Researcher: Which surface of this alphaproteobacterial protein tyrosine phosphatase does the minibinder cover?

Target: MEHKPFDVLFLGSGNTARSIIAEAILRREGIGKFRSFSAGLHPKGEVHPYALQLLKGLNYETSWARPKGLEEFTAAGAPHMDFVFTVCDEVQSYPSLPGEPMIAHWGVPDPAAAEGAEAERHFAFAETYRMLHNRILIFTSLPMTSLDKLALHERLHEIGGG

Starting binder: NEVIIETPEERRERLRRQRKRHAEILALFQQLLDMIGSGMDQALFAKKLARYLELFAEDAEAEEYEKRVKN

The two are predicted to dock like this:
């Protein structure tokens, strides 16, 4: 039996922090099973420095990380997504994506909105990482080939908190 | 290729183990969900995730065995 990697999109707002962190995690944890992508509904100009510092400190390669709009995944030649995870609560509505991806909401608080001293602001990014890392680890452990689509979809919603 | 013929007792025992395994899978999944937002206990999370994966490997072996059982 031959299994192509599943294509996974993490969809956020600015595509500078939460969705980038999720993309990085799945790039590592999904080797051999998944291809990882991210996009934003309102992409900003650069990846947040604290996100880059966090990922580099955890020994992630980051040269691939850049903000992107959703249009990159509707363009000719773009891969069709098998899964789409929205990681920002403000992402409630977005255009339909080709390929009828399985969609679940995995929202986390915006780490860039954290207030306080520099250490507390960095901690917000570490907490975002930990929550997304735990969710992605459960996701990559699901038996993708033996669960039917309805059962799999229910598991994905449960991972996001229901 | 080989067909397996079970006694009634063997069938009952296999089904009991299957039910126990499936119950453990469900319990572990809920435990993993409950741990998503919890603090620094990543070693326990990793241990439970490893057990979860082990149970799925056992389930896959059991499903292959079941395909060979004659009904």
């Amino acid at each position: 039996m031959e299994h192509k990697p599943f294509d996974v999109l993490f969809l956020g707002s600015g595509n500078t922090a939460r969705s980038i962190i999720a993309e990085a995690i799945l790039r590592r944890e999904g080797i051999g099973k998944f291809r990882s992508f991210s996009a934003g509904l309102h992409p900003k100009g650069e990846v947040h420095p604290y996100a880059l510092q966090l990922l580099k400190g955890l020994n992630y390669e980051t040269s691939w990380a850049r903000p992107k709009g959703l249009e990159e995944f509707t363009a000719a030649g773009a891969p069709h997504m098998d899964f789409v995870f929205t990681v920002c609560d403000e992402v409630q509505s977005y255009p339909s994506l080709p390929g009828e991806p399985m969609i679940a909401h995995w929202g986390v608080p915006d780490p860039a909105a954290a207030e306080g001293a520099e250490a507390e602001r960095h901690f917000a990014f570490a907490e975002t990482y930990r929550m997304l890392h735990n969710r992605i680890l459960i996701f990559t452990s699901l038996p993708m080939t033996s669960l039917d689509k309805l059962a799999l979809h229910e598991r994905l919603h449960e991972i996001g908190g229901g | 290729n080989e067909v397996i013929i079970e006694t009634p007792e063997e069938r009952r025992e296999r089904l009991r183990r299957q039910r126990k395994r499936h119950a453990e899978i469900l319990a572990l999944f809920q435990q993993l969900l409950d741990m998503i937002g919890s603090g620094m206990d990543q070693a326990l999370f990793a241990k439970k995730l490893a057990r979860y994966l082990e149970l799925f490997a056992e389930d896959a072996e059991a499903e292959e065995y079941e395909k060979r059982v004659k009904n």

Modeller: Two binder helices cover a helical patch of the target, with hydrophobic L137, I138 and I159 among polar residues such as N134, S141 and R155. All structures and changes in binding here are predictions, not measurements.

Researcher: What does G39Q do? This binder loop glycine grazes the target's R130.

Modeller: Predicted stability is about the same. Glutamine also reaches the target's F123 and E127, but probably too lightly to matter. The starting design remains the template, the best so far, on which each mutant is built.

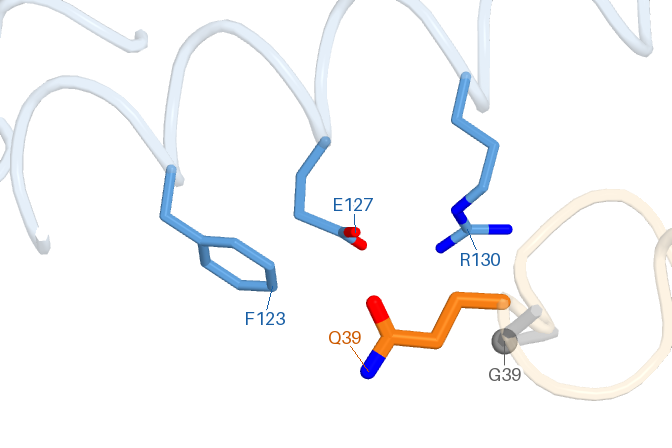
G39Q near target F123, E127 and R130, with the old side chain gray, the new orange and target residues blue. Each close-up shows one of several predicted models, with close polar atoms joined by dashes; the text counts only contacts that most of the models share.

Researcher: And G37Q, F45Y and L53T together? G37 makes a backbone hydrogen bond to target R130. In helix 2, F45 rests on target N134, L137 and I138, and L53 on S141.

Modeller: They are predicted to destabilize the complex greatly, leaving no reliable pose. Adding polar groups at hydrophobic contacts may be costly, but no single edit can be blamed.

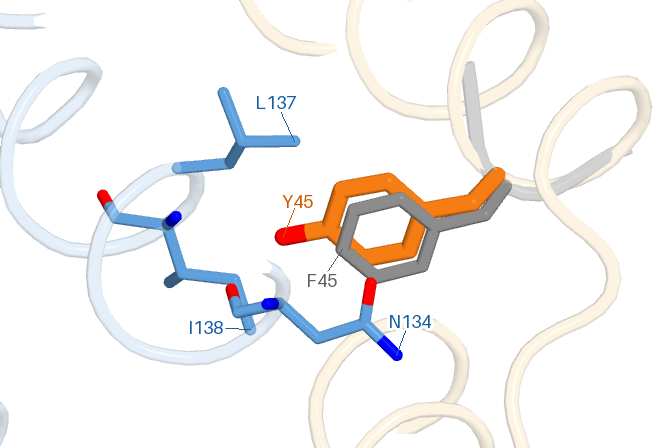
F45Y laid onto the template's pose, beside target N134, L137 and I138.

Researcher: What about S38D, where helix 1 brushes target R130?

Modeller: The prediction hardly moves. Aspartate keeps no steady target contact, so its charge apparently goes unused.

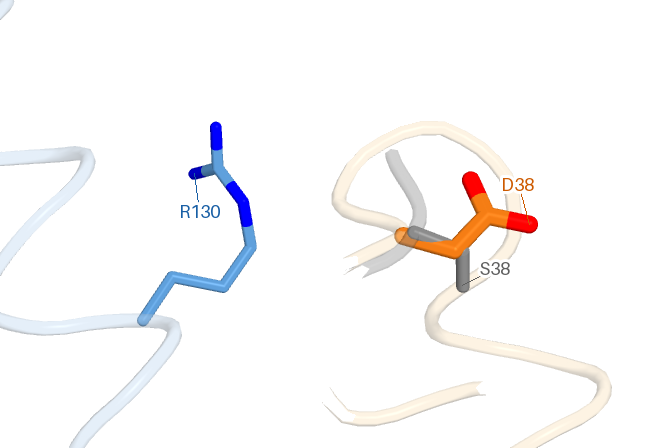
S38D beside target R130.

Researcher: L49 in helix 2 lies against target L137. How does L49S fare?

Modeller: A large destabilization is predicted, and the binder's placement becomes uncertain. Small, polar serine probably cannot replace leucine's hydrophobic packing.

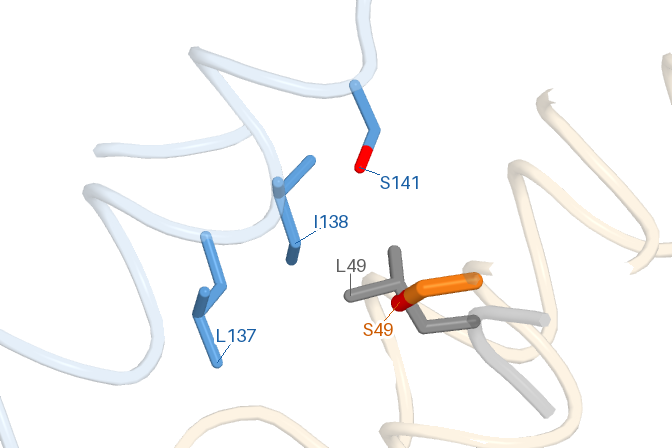
L49S with target L137, I138 and S141.

Researcher: What happens with L53R alone, at the leucine touching target S141?

Modeller: It is predicted to stabilize the complex greatly and becomes the template. Arginine still packs against S141 and now hydrogen-bonds to it, while binder Y52 gains contact with target L142. A long side chain with a polar tip seems well suited to this serine.

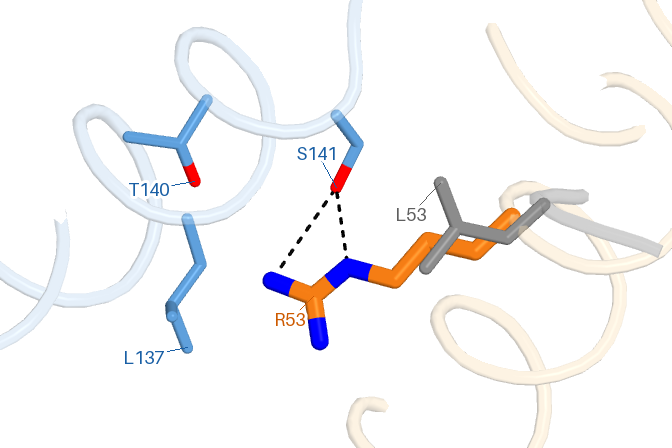
L53R with target L137, T140 and S141.

Researcher: And L33I? That helix 1 leucine touches target E158 and I159.

Modeller: Modelled stability is essentially unchanged, so leucine stays. Isoleucine keeps only I159, suggesting that this hydrophobic contact is enough here.

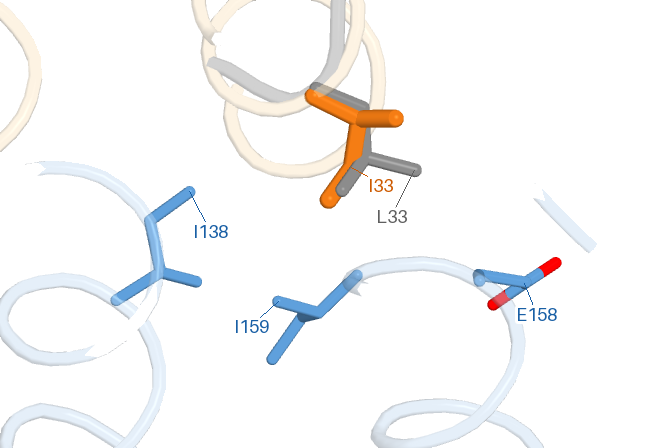
L33I with target I138, E158 and I159.

Researcher: How about R53I, replacing the arginine bonded to target S141?

Modeller: This mutant is predicted to destabilize the complex. Isoleucine touches S141 but cannot hydrogen-bond through its side chain, and binder Y52 loses its own S141 contact. As with leucine, packing alone seems to offer less, so arginine stays.

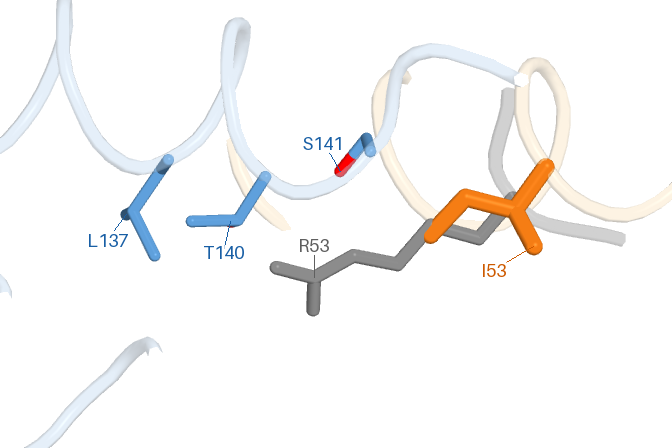
R53I with target L137, T140 and S141.

Researcher: F29 in helix 1 spans target I138, R155, E158 and I159. What does F29L do?

Modeller: The complex is predicted to be far less stable. Leucine touches only target L142 and R155, and the pose shifts. Binder I36 and Q42 lose hydrogen bonds to target N134, and F45 leaves L137. New contacts, including a salt bridge from binder R53 to the target's E29, do not compensate. The broad aromatic ring probably holds the helix in place.

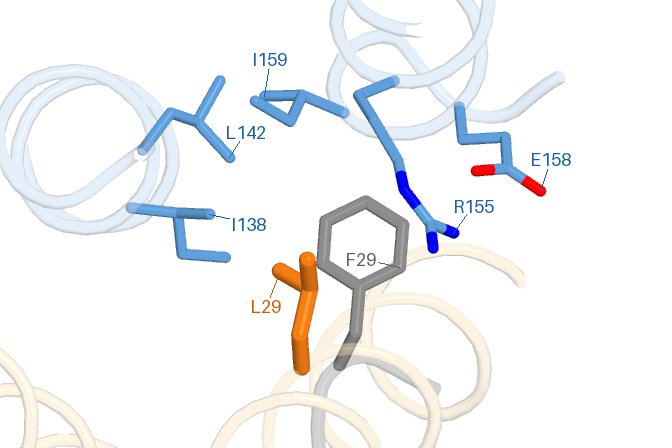
F29L with target I138, L142, R155, E158 and I159.

Researcher: And Y52F, where helix 2 meets target S141 and L142?

Modeller: Removing the hydroxyl is predicted to stabilize the complex, and this mutant becomes the template. The contacts are the same, so they do not explain the gain. Perhaps the hydroxyl was partly buried without a partner.

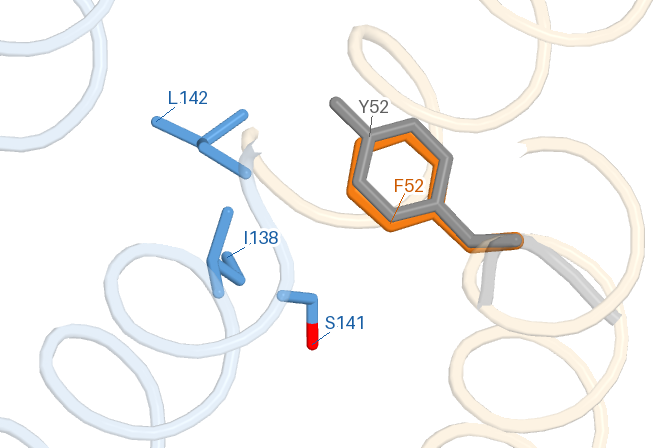
Y52F with target I138, S141 and L142.

Researcher: What of M40K, at a binder loop residue with no steady target contact?

Modeller: It is predicted to be neutral and is not kept. Lysine finds no partner either, and likely faces solvent.

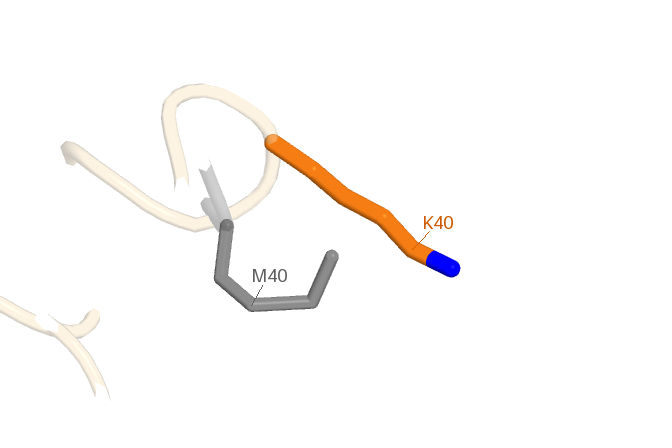
M40K, with no target residue close enough to draw.

Researcher: How do L33I, F45S and E63H combine? L33 touches target E158 and I159, F45 covers N134, L137 and I138, and E63 in helix 2 skims S146.

Modeller: The mutant is predicted to destabilize the complex severely. The binder adopts a different pose, with I33 against target F85, M102, A104 and F139 and a backbone hydrogen bond to W106. Neither S45 nor H63 holds a contact. Since L33I alone was tolerated and E63 was peripheral, losing the F45 ring is the likeliest cause, though it is not isolated.

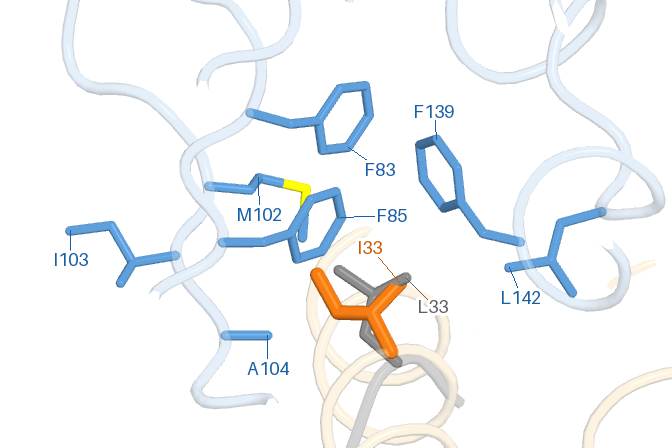
L33I with the old binder laid onto the new pose, near target F85, M102, A104 and F139.

Researcher: What about L26E, F56W and D59E? L26 in helix 1 grazes target R155. In helix 2, F56 sits on target P143, and D59 has no steady contact.

Modeller: Together they are predicted to stabilize the complex, and all three enter the template. E26 forms a salt bridge with R155, W56 reaches target L147 as well as P143, and E59 remains free. Charge pairing and a larger ring could both help, but their shares cannot be separated.

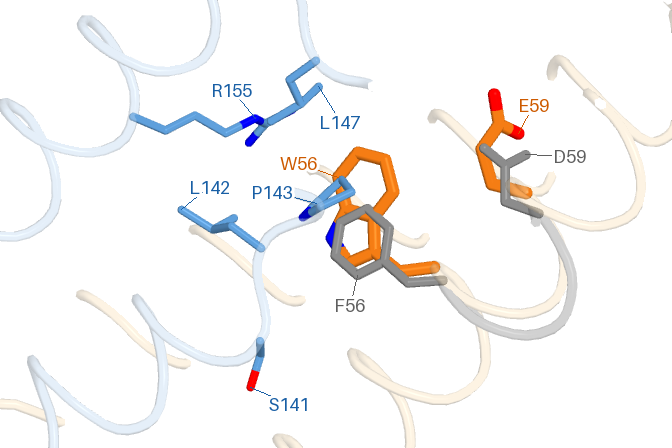
F56W and D59E, with target residues including P143, L147 and R155.

Researcher: And E63D, shortening the glutamate that skims target S146?

Modeller: No real change is predicted, and the template stands. Aspartate loses a contact that probably contributed little.

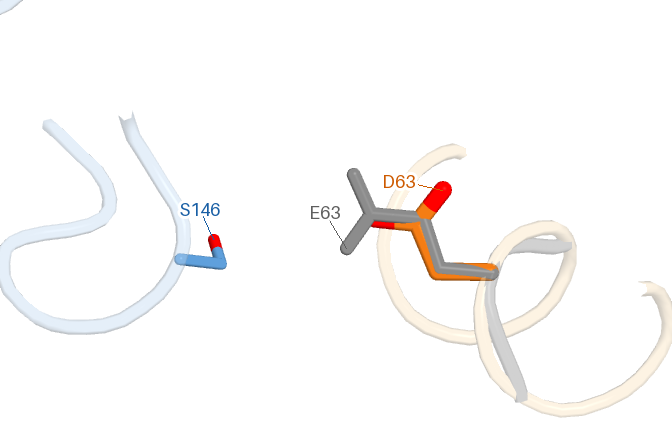
E63D beside target S146.

Researcher: What does S38K do at the serine brushing target R130?

Modeller: Predicted stability stays level. Like aspartate, lysine makes no lasting contact, so charge seems unimportant here.

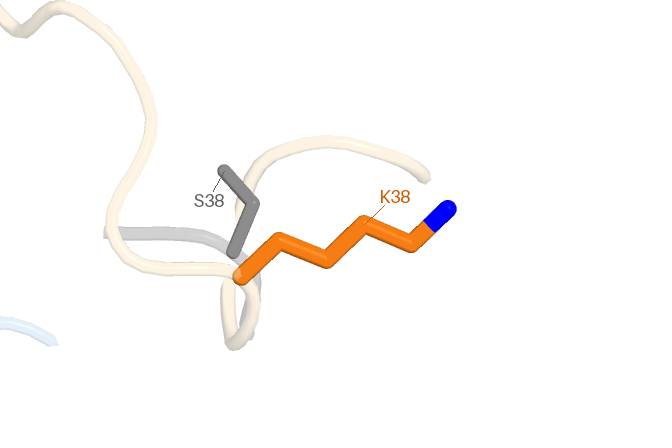
S38K, with no target residue close enough to draw.

Researcher: How does F29W fare in the site formed by target I138, R155, E158 and I159?

Modeller: It is predicted to leave the complex about as stable, so phenylalanine stays. Tryptophan keeps those contacts, adds target L142 and hydrogen-bonds to E158. The site apparently accepts either ring, though the contacts do not explain why the additions bring no gain.

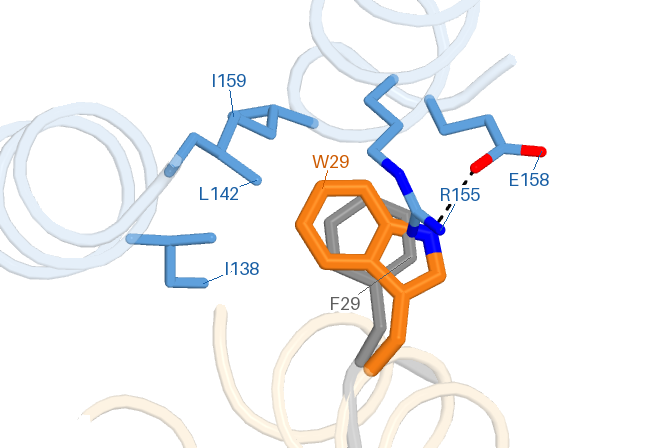
F29W with target I138, L142, R155, E158 and I159.

Researcher: And I36V? This helix 1 isoleucine packs against target R135, I138 and I159, with a backbone hydrogen bond to R130.

Modeller: The predicted effect is negligible, and the edit is not kept. Valine packs only against R135, and the backbone bond moves to target N134. Neighboring binder side chains may cover I138 and I159 well enough.

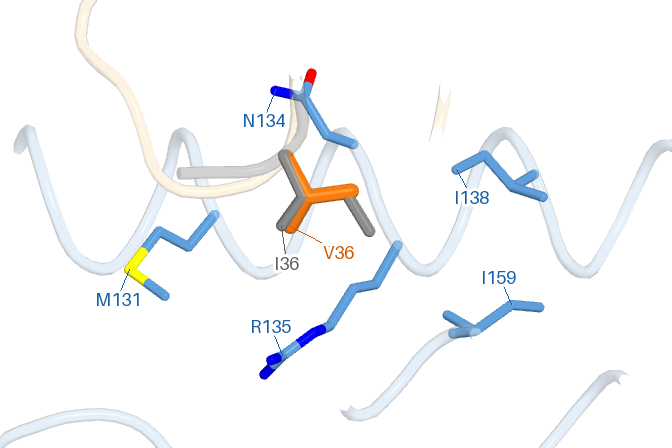
I36V with target M131, N134, R135, I138 and I159.

Researcher: What about F29Y, L33D and G37Y, all in helix 1? F29 touches target I138, R155, E158 and I159, L33 shares E158 and I159, and G37 grazes R130.

Modeller: Strong destabilization is predicted. Y29 hydrogen-bonds to the target backbone at R155 and I159, D33 forms a salt bridge with target R135, and Y37 bonds to R135 and packs against M131. Yet binder I36 loses I159, and F45 loses L137. The polar gains may not repay the disturbed hydrophobic packing, though the responsible edit is unclear.

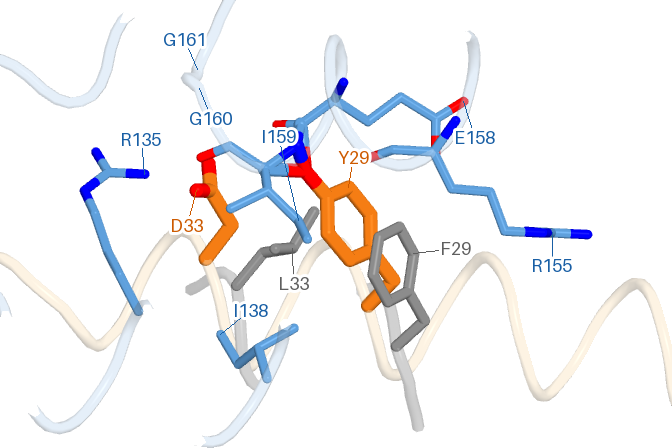
F29Y and L33D with target R135, I138, R155, E158 and I159.

Researcher: And L32I, L33G and F45M? Binder L32 rests on target I138, L33 on E158 and I159, and F45 on N134, L137 and I138.

Modeller: These are predicted to destabilize the complex sharply, and no dependable pose emerges. Glycine removes a side chain and can weaken a helix, while methionine lacks the flat ring. Any of the three edits could contribute.

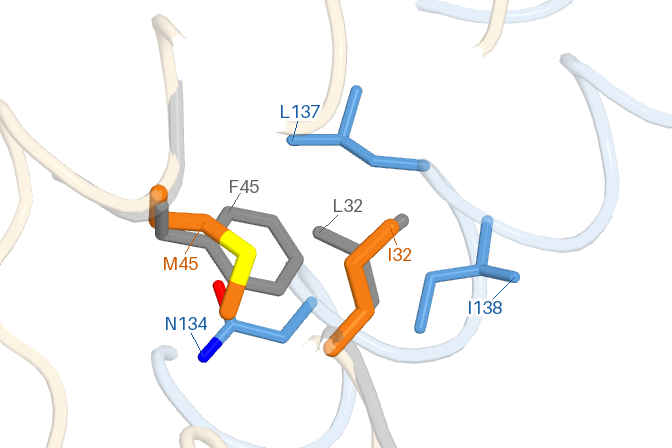
F45M and L32I laid onto the template's pose, beside target N134, L137 and I138.

Researcher: Which design is best overall?

Modeller: The template carrying L26E, Y52F, L53R, F56W and D59E. Its interface is confidently modelled, and the complex is predicted to be far more stable than at the start.

Final binder: NEVIIETPEERRERLRRQRKRHAEIEALFQQLLDMIGSGMDQALFAKKLARFRELWAEEAEAEEYEKRVKN

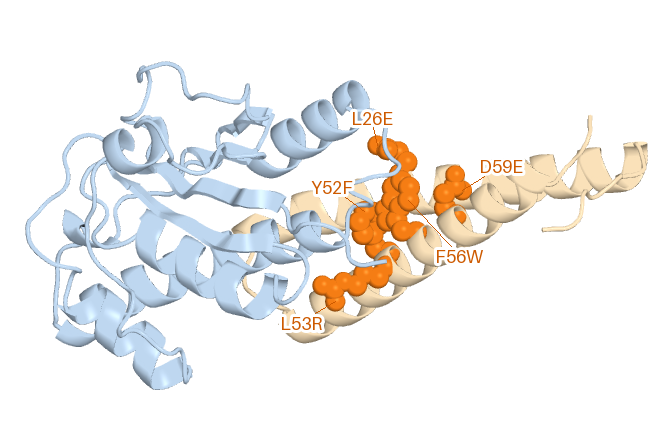
The final complex, with the target pale blue, the binder pale orange and side chains differing from the start as orange spheres.

Researcher: What does this target want from a binder?

Modeller: The predictions favor a hydrophobic core over target L137, I138 and I159. In the binder, that means a large aromatic at 29, leucine at 49, and probably phenylalanine at 45, which was changed only alongside other edits. L32, L33 and I36 complete the core, with isoleucine tolerated at 33 and valine at 36.

Around it, they favor arginine at 53 to hydrogen-bond with target S141, and phenylalanine over tyrosine at 52. Glutamate at 26 facing target R155 and tryptophan at 56 over P143 and L147 are supported as part of a combined mutant. Binder positions 38, 39, 40 and 63 seem indifferent to the edits tried. The predictions argue against shrinking the ring at 29, putting a small polar residue at 49, or giving up core packing for extra polar contacts.